A tryptophan in a loop, flanked by a histidine and a serine, is the landmark of this tryptophan-rich site on an archaeal DUF3795 domain-containing protein. The binder is a nanobody. All structures and outcomes here reflect how a computer model sees the interface, and none was measured in a laboratory.

Target sequence: MKAPSVRMAACGLDCQTCSLRTFPFDSEAAEEALSWYRKQGWLEEGEGVEEAVVKGLYCKGCHGPRNEHWSPDCWILACCVDARNLDTCTECREFPCKRLLDWSEGNEAYSQALRNLHSISKDFAGREY

Starting nanobody: QVQLQESGGGLVQAGGSLRLSCATSTHMFGFINEAWFRQAPGKEREFVAVLRFNSGRTDYANSVKNRFTISRDNAKNTVYLQMNSLKPEDTAVYYCAASPPRIDYRKEESYKNWGQGTQVTVSS

Backbone model:
């Protein structure tokens, strides 16, 4: 069974290829995710995909059920998705806002997420009105 | 593997203050809660406070509300527990812990990464 297609995260992270989302459907993602979970002590050596899912060690993306997101109380979800009903921060009139810029400088993964948002923002700017 | 190290415990008189520190040996990517628990002699380990990384929200056990404050210094990779107006019933070994997602952050069994603890003793 293949992973369902998903939209980009509200913050620009690539949920399409994220092993935290895809590991129940893809053996390479499972090797990566389960190995990492075991290294952290979250998963025992004899436990596999089913045990990881039961333990909640997964993500269904920013546009899936909120209680199945890796970080259900994420401020970007609360602002972008819940309060403003947007798909990504690129649709916000304040994009890129100071809070998002400060957040993106926290590590390289978040910096890449912001770059992903910039790469698609021209399409949305061209489509608005 | 993520390692957590508590420090700052000690002996203090009732009404006094103490600040505990919890340092991590590595990046906390993927963890969403950093919490303090405590265990008094002969009792089960109980929830004290949590800092939720992605929202910045905090929560506290009722017994410590308005006396304890959890905070983080990202530059030092350190979470603090500022304990004010200490009472003899606050005497315990204090543990910091970190959790994966979607757990009841008040339950100790939800936490898989723990420090070794630091003793806080509050004399009357």
């Amino acid at each position: 069974m293949k992973a369902p297609s998903v939209r980009m995260a509200a913050c620009g992270l690539d949920c399409q290829t994220c092993s935290l989302r895809t590991f129940p459907f893809d053996s390479e993602a499972a090797e990566e995710a389960l190995s990492w979970y075991r290294k952290q002590g979250w998963l025992e050596e004899g436990e596999g995909v089913e045990e990881a899912v039961v333990k909640g060690l997964y993500c269904k993306g920013c546009h899936g059920p909120r209680n199945e997101h890796w970080s259900p109380d994420c401020w970007i979800l609360a602002c972008c998705v819940d309060a403003r009903n947007l798909d990504t921060c690129t649709e916000c009139r304040e994009f890129p806002c100071k809070r998002l810029l400060d957040w993106s400088e926290g590590n390289e993964a978040y910096s890449q997420a912001l770059r992903n948002l910039h790469s698609i923002s021209k399409d949305f700017a061209g489509r608005e009105y | 593997q993520v390692q957590l190290q508590e420090s700052g415990g000690g002996l203090v008189q009732a009404g006094g203050s103490l600040r505990l520190s919890c340092a991590t040996s590595t990046h906390m990517f993927g963890f969403i809660n950093e919490a303090w628990f405590r265990q008094a002699p002969g009792k089960e380990r109980e929830f004290v406070a949590v800092l939720r990384f992605n929202s910045g929200r905090t929560d506290y056990a009722n017994s410590v509300k308005n006396r304890f404050t959890i905070s983080r210094d990202n530059a030092k990779n350190t979470v603090y527990l500022q304990m004010n107006s200490l009472k003899p019933e606050d005497t315990a070994v204090y543990y910091c812990a970190a959790s994966p997602p979607r757990i009841d952050y008040r339950k100790e069994e939800s936490y898989k990464n723990w420090g070794q603890g630091t003793q806080v003793t509050v004399s009357s």

Numbering runs sequentially along each chain, without an antibody scheme. Mutations are always in the nanobody, whose binding loops are CDR1, CDR2 and CDR3. Each round is compared with the parent, the best design so far.

Round 1. Pro100 in CDR3 rests against the target's Trp42 and Leu57. What does Pro100→Leu do?

Prediction: The variant is less likely to bind, by the model, and has no reliable pose. Leucine is also hydrophobic, so the loss may reflect proline's compact shape or its restraint on the backbone.

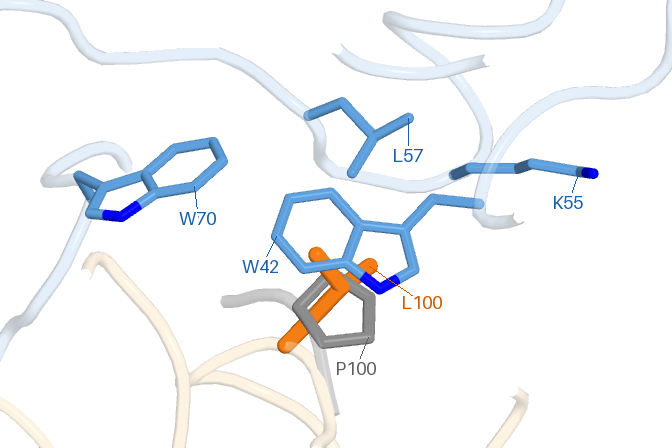
Pro100→Leu near the target's Trp42, Leu57 and Trp70, with the old side chain gray, the new one orange and target residues blue. Here and below, any dashes link polar atoms that lie close in one sampled model; the text goes by what most predictions agree on, which may be fewer bonds.

Round 2. Ser55 in CDR2 hydrogen-bonds to the target's Asp73, while Asn113 in CDR3 grazes its Gln40. How do Ser55→Tyr and Asn113→Ile fare together?

Prediction: A far weaker binder is expected. The model cannot place it with confidence. Tyrosine's ring may crowd Asp73, but either mutation could be responsible.

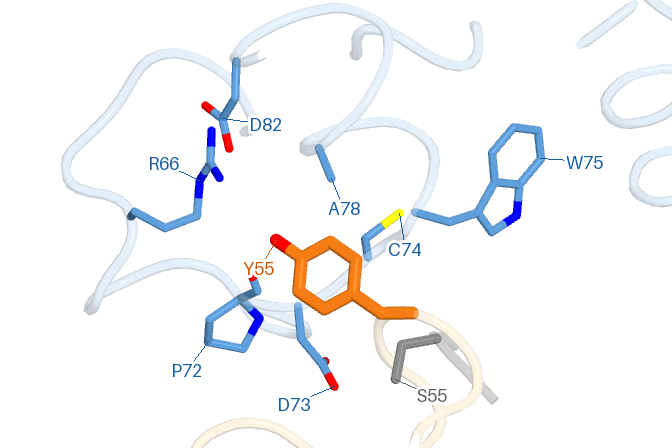
Ser55→Tyr, overlaid on the parent's pose, near the target's Asp73, Cys74 and Trp75.

Round 3. Gly30 in CDR1 lightly brushes the target's Trp36 and Trp70, and Pro100 lies against its Trp42 and Leu57. What follows from Gly30→Asp with Pro100→Ile?

Prediction: By the model, binding becomes far less likely, and no dependable pose emerges. A carboxylate beside aromatic rings could be costly, as could losing the proline.

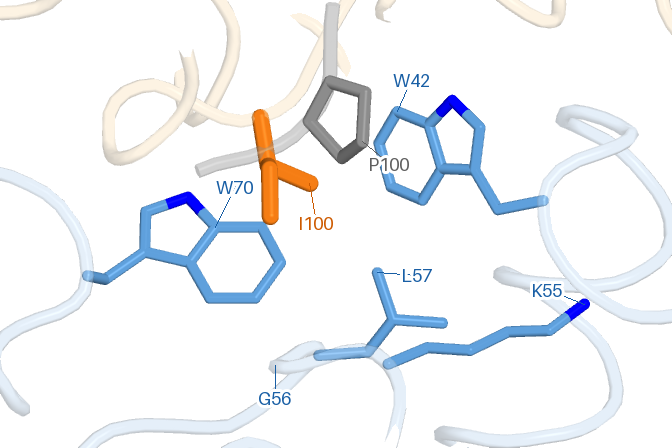
Pro100→Ile near the target's Trp42, Leu57 and Trp70.

Round 4. Gly30 only skims the target's Trp36 and Trp70, and its CDR1 neighbor Phe31 has no steady contact. What about Gly30→Ser with Phe31→Leu?

Prediction: This pair is expected to make a weaker binder. Its placement is uncertain, so contacts offer no explanation. Glycine's flexibility or phenylalanine's bulk may help shape CDR1.

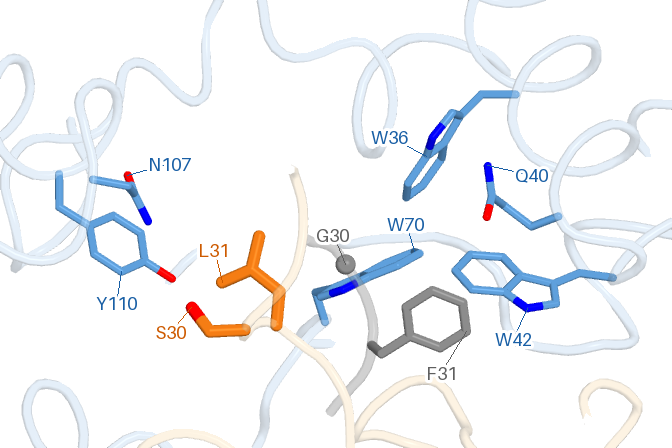
Gly30→Ser and Phe31→Leu, overlaid on the parent's pose, near the target's Trp36, Trp70 and Tyr110.

Round 5. In CDR2, Asn54 touches the target's Cys74, and Gly56 has no regular partner. What comes of Asn54→Ala with Gly56→Glu?

Prediction: The variant is more likely to bind, by the model, and becomes the parent. Ala54 stays against Cys74 and adds a backbone-to-backbone hydrogen bond with the target's Trp75. Glu56 lies against the target's Trp75 and Trp103 and forms a salt bridge with its Arg99, while the nanobody's Phe53 reaches the target's Trp103 and Tyr110. A small residue may let the backbones meet as the acid finds an opposite charge, though their shares cannot be separated.

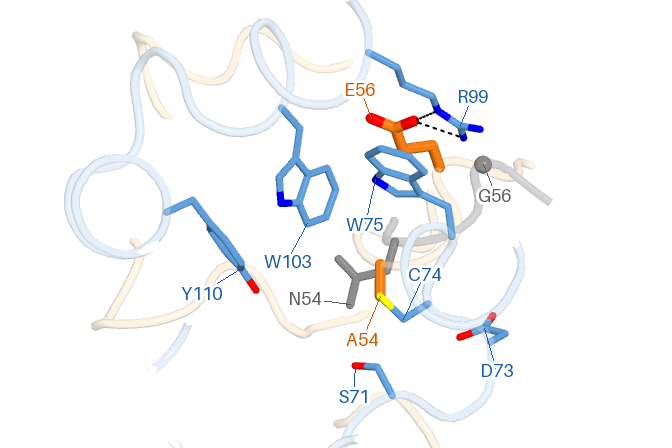
Asn54→Ala and Gly56→Glu near the target's Cys74, Trp75, Arg99 and Trp103.

Round 6. The nanobody's Ser99, in CDR3, makes only glancing contact with the target's Trp42. How does Ser99→Ile compare?

Prediction: A stronger binder is expected, and Ile99 is carried forward. It still only grazes Trp42, and the nanobody's Val2 loses a backbone hydrogen bond with the target's Lys39. The contacts do not explain the gain; perhaps the branched side chain steadies CDR3.

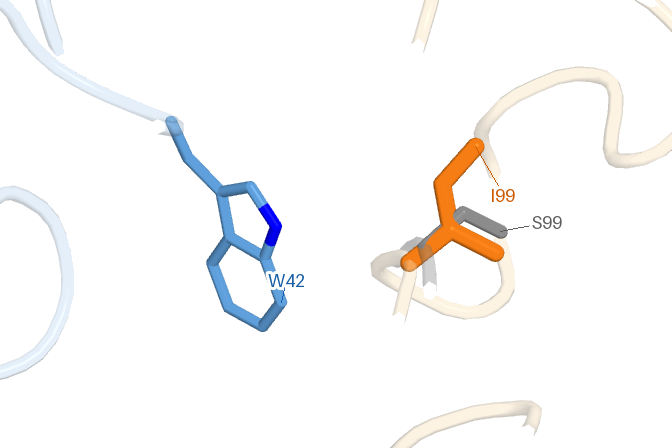
Ser99→Ile beside the target's Trp42.

Round 7. Met28 in CDR1 leans on Trp36 in a target helix. What happens with Met28→Gln?

Prediction: The model makes this variant less likely to bind. Gln28 still touches Trp36, the nanobody's Val2 regains its bond with the target's Lys39, and its Phe29 reaches the target's Ser19 and Glu32. Despite these additions, a polar amide probably suits the indole ring less well than methionine does.

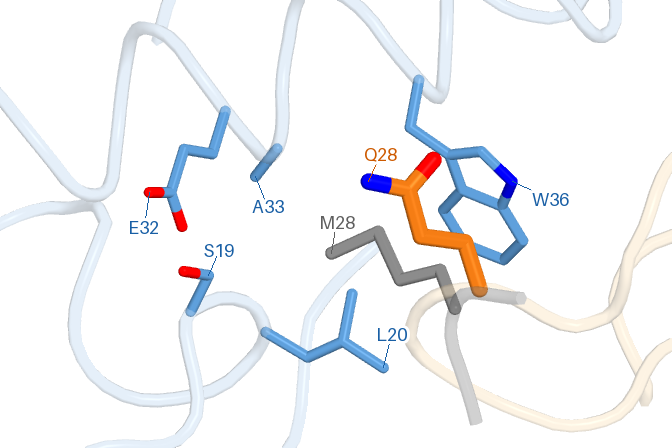
Met28→Gln near the target's Glu32, Ala33 and Trp36.

Round 8. Ser55 hydrogen-bonds to the target's Asp73, and Ile99 brushes its Trp42. What is the effect of Ser55→Lys with Ile99→Val?

Prediction: The variant is expected to bind about as well as the parent, which is kept. Lys55 touches Asp73 without a hydrogen bond or salt bridge, and Val99 grazes Trp42. Serine's bond appears dispensable, and valine may serve much as isoleucine does.

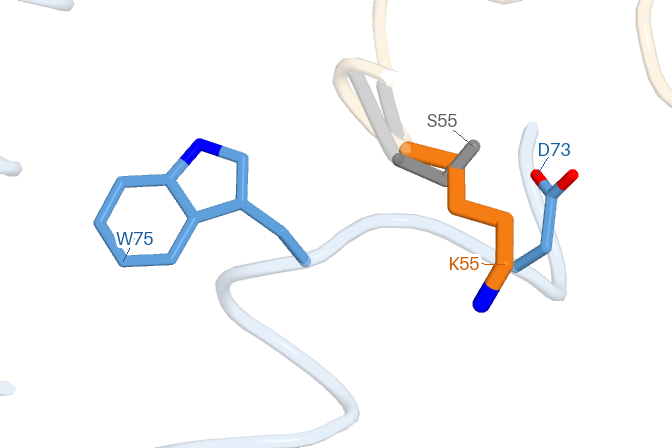
Ser55→Lys beside the target's Asp73 and Trp75.

Round 9. Glu56 pairs with the target's Arg99 and lies against its Trp75 and Trp103. Arg102 in CDR3 hydrogen-bonds to the target's backbone at Gly56, Tyr58, Asn67, Glu68 and His69. Where do Glu56→Ala and Arg102→Gln lead?

Prediction: The result is expected to be a far weaker binder. Ala56 has no steady contact. Gln102 bonds to the target's backbone at Gly56, Tyr58 and Trp70, but not from Asn67 to His69. Glutamine probably lacks the reach and hydrogen-bond donors to span both loops, though the lost salt bridge may also count.

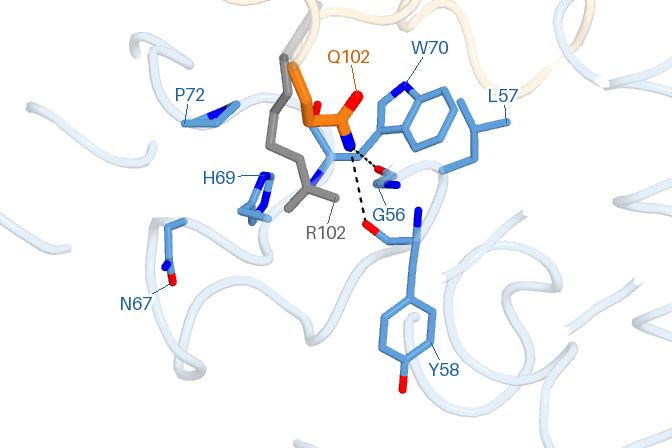
Arg102→Gln among the target's Gly56, Tyr58, Asn67, His69 and Trp70.

Round 10. Ala54 meets the target's Cys74 and the backbone of its Trp75, while Pro100 now touches its Trp42, Leu57 and Trp70. What do Ala54→Ser and Pro100→Ile bring?

Prediction: Binding is less likely, by the model. Both new residues keep the old contacts, and hydrogen bonds appear from Ser54 to the target's Asp73 and from Glu56 to its Trp75. However, the nanobody's Phe53 and Glu56 leave the target's Trp103. That shift or the loss of proline's rigidity may outweigh the new bonds.

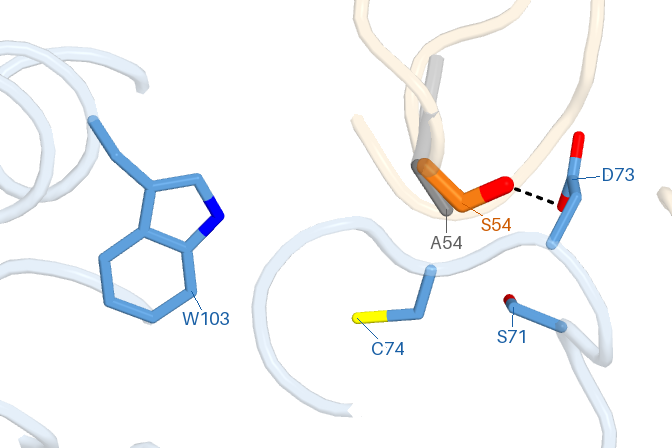
Ala54→Ser near the target's Asp73, Cys74 and Trp103.

Round 11. Phe29 in CDR1 has no consistent partner in this parent, and Arg102 bonds to the backbone of two target loops. How does Phe29→Trp with Arg102→Ile perform?

Prediction: By the model, it is far less likely to bind. Trp29 reaches the target's Ser19, Leu20 and Trp36. Ile102 touches the target's Gly56, Trp70 and Pro72, but its side chain cannot hydrogen-bond, and CDR2 again loses contact with the target's Trp103. The added hydrophobic packing seems a poor exchange for arginine's bonds.

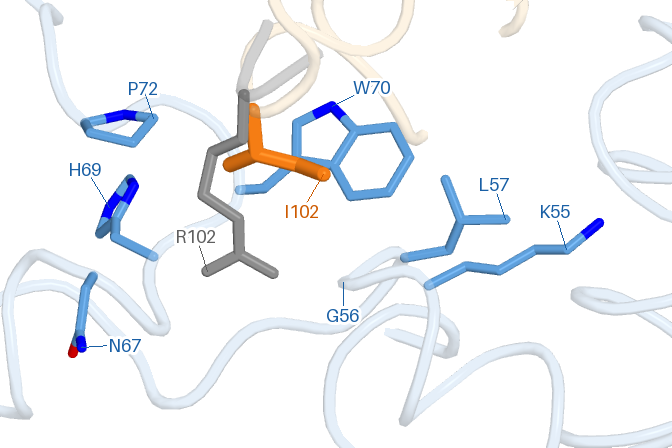
Arg102→Ile among the target's Gly56, Asn67, His69, Trp70 and Pro72.

Round 12. Pro100 sits against the target's Trp42, Leu57 and Trp70, close to where Arg102 meets the target's backbone. What results from Pro100→Ile with Arg102→Thr?

Prediction: The expectation is a far weaker binder, with no trustworthy pose. Threonine is probably too short to replace arginine, and losing proline may loosen the same loop.

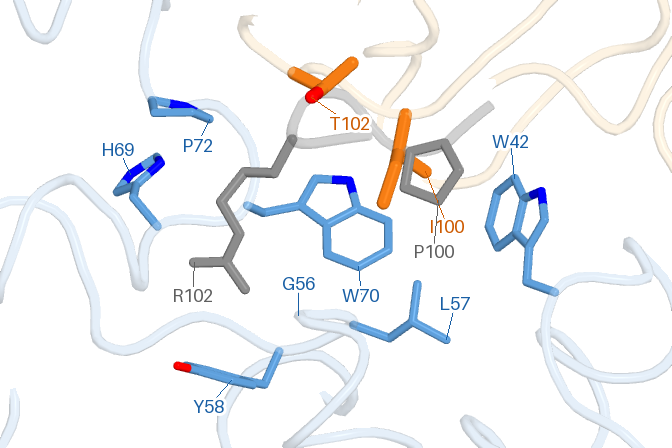
Pro100→Ile and Arg102→Thr near the target's Trp42, Leu57, Tyr58 and Trp70.

Round 13. Phe53 in CDR2 rests on the target's Trp103, and Ser55 bonds to its Asp73. What do Phe53→Leu and Ser55→Ile do?

Prediction: The modelled likelihood of binding is about the same, so the parent stays. Leu53 has no steady contact, Glu56 also leaves Trp103, and Ile55 simply touches Asp73. The nanobody's Phe31 gains the target's Ser71 and Cys74, and its Gln3 forms a backbone bond with the target's Lys39. These gains may offset the losses, or the lost contacts may matter little.

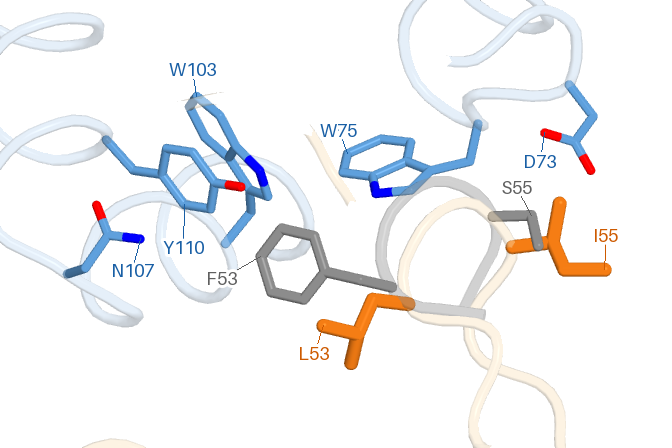
Phe53→Leu and Ser55→Ile near the target's Asp73, Trp75 and Trp103.

Round 14. Ala54 lies by the target's Cys74 and Trp75, and Arg102 links the target's Gly56 and Asn67 loops. What is the outcome of Ala54→Met with Arg102→Ser?

Prediction: This variant is far less likely to bind, by the model. Met54 keeps alanine's contacts and adds the target's Ser71 and Trp103, while His27 replaces Met28 against the target's Trp36. Ser102 retains only a bond to the target's Gly56 and contact with its Pro72. The missing arginine is the likeliest cause, though it is never changed alone.

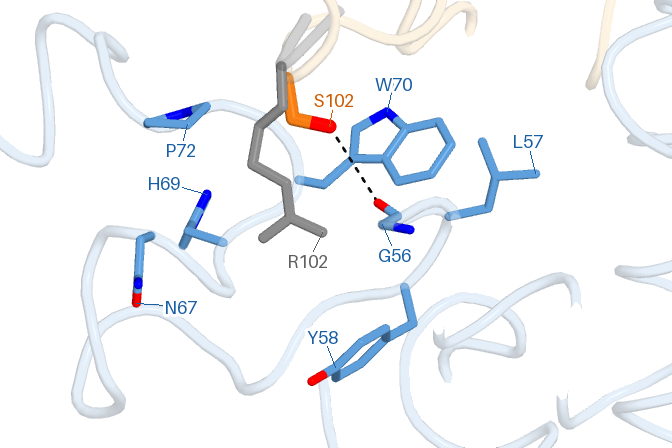
Arg102→Ser among the target's Gly56, Tyr58, Asn67 and Pro72.

Round 15. Thr26 in CDR1 has no steady contact with the target. How does Thr26→Met fare?

Prediction: Neither a stronger nor a weaker binder is expected, and the parent remains. Met26 touches the target's Glu108, and the nanobody's Gln3 hydrogen-bonds to the target's Gln40. Such peripheral contacts are probably too exposed to add much.

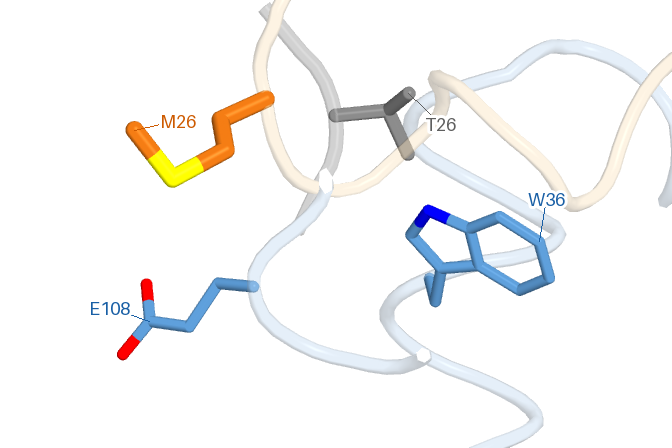
Thr26→Met near the target's Trp36 and Glu108.

Round 16. Phe53 rests on the target's Trp103, and the nanobody's Ile103, in CDR3, just brushes the target's Lys55. What comes of Phe53→Pro with Ile103→Phe?

Prediction: The variant is expected to be a stronger binder and becomes the parent. Phe103 settles against the target's Leu57, while Pro53 has no steady contact. Glu56 leaves the target's Trp103 but hydrogen-bonds to its Trp75, Phe29 reaches its Gly106, and Arg102 loses the bond to its Glu68. The new ring may extend CDR3's hydrophobic patch, and proline may stiffen CDR2, but neither is tested alone.

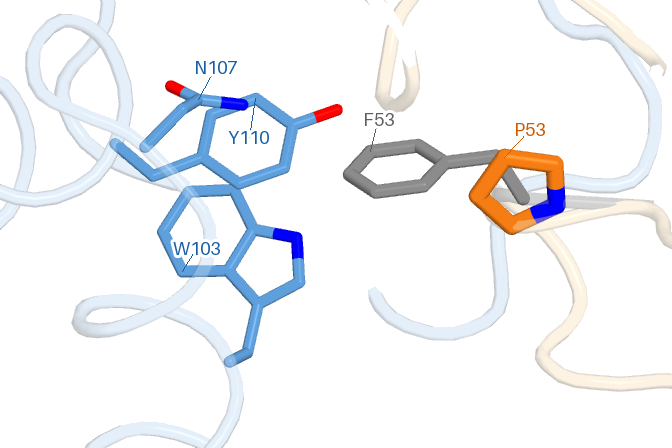
Phe53→Pro near the target's Trp103, Asn107 and Tyr110.

Round 17. Ser55 bonds to the target's Asp73, and Glu56 engages its Trp75 and Arg99. What follows from Ser55→Ala with Glu56→Asp?

Prediction: By the model, binding is about equally likely, and the parent is retained. Ala55 touches Asp73 without bonding, and the nanobody's Arg52 forms a salt bridge with that aspartate. Asp56 keeps the bridge to Arg99 and lies against the target's Trp75 and Trp103, though without the Trp75 hydrogen bond. Charge seems to matter more here than length.

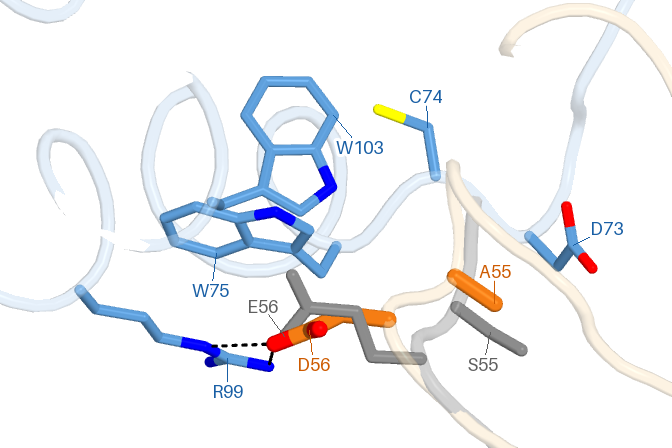
Ser55→Ala and Glu56→Asp near the target's Asp73, Trp75 and Arg99.

Round 18. The nanobody's Glu108, in CDR3, has no steady target contact. What does Glu108→Pro do?

Prediction: Expected binding is essentially unchanged, so the parent stands. Pro108 has no steady contact either, and Phe29 slips off the target's Gly106. This position probably tolerates change because it lies away from the interface.

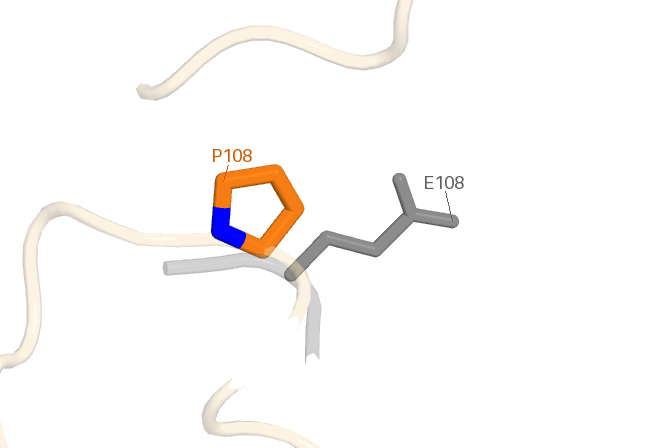
Glu108→Pro, with no target residue close enough to be drawn.

The best design comes from round 16 and carries Phe53→Pro, Asn54→Ala, Gly56→Glu, Ser99→Ile and Ile103→Phe. By the model, it is far more likely to bind than the starting nanobody, although confidence in its interface is only moderate.

Final nanobody: QVQLQESGGGLVQAGGSLRLSCATSTHMFGFINEAWFRQAPGKEREFVAVLRPASERTDYANSVKNRFTISRDNAKNTVYLQMNSLKPEDTAVYYCAAIPPRFDYRKEESYKNWGQGTQVTVSS

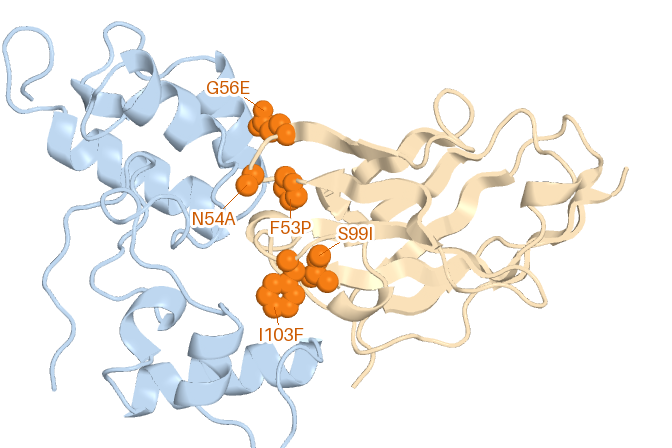
The whole final complex, with the target pale blue, the nanobody pale orange and side chains that differ from the start as orange spheres.

For this target, the predictions favor a CDR3 with proline at 100, against the target's Trp42, Leu57 and Trp70, and arginine at 102, bonding to the target's backbone at Gly56, Tyr58 and Asn67. A branched hydrophobic residue suits position 99, and phenylalanine at 103, paired with proline at 53, is favored beside the target's Leu57.

In CDR2, the predictions favor alanine at 54, whose backbone meets the target's Trp75, together with an acid at 56 facing the target's Arg99. Position 55 accepts several side chains, though tyrosine is suspect. In CDR1, methionine is preferred to glutamine at 28, against the target's Trp36, and Gly30 and Phe31 are best left alone.

The changes to avoid above all are replacements of Pro100 or Arg102. Every variant lacking either is predicted to bind more weakly, usually with another mutation present, and extra contacts elsewhere never make up the difference.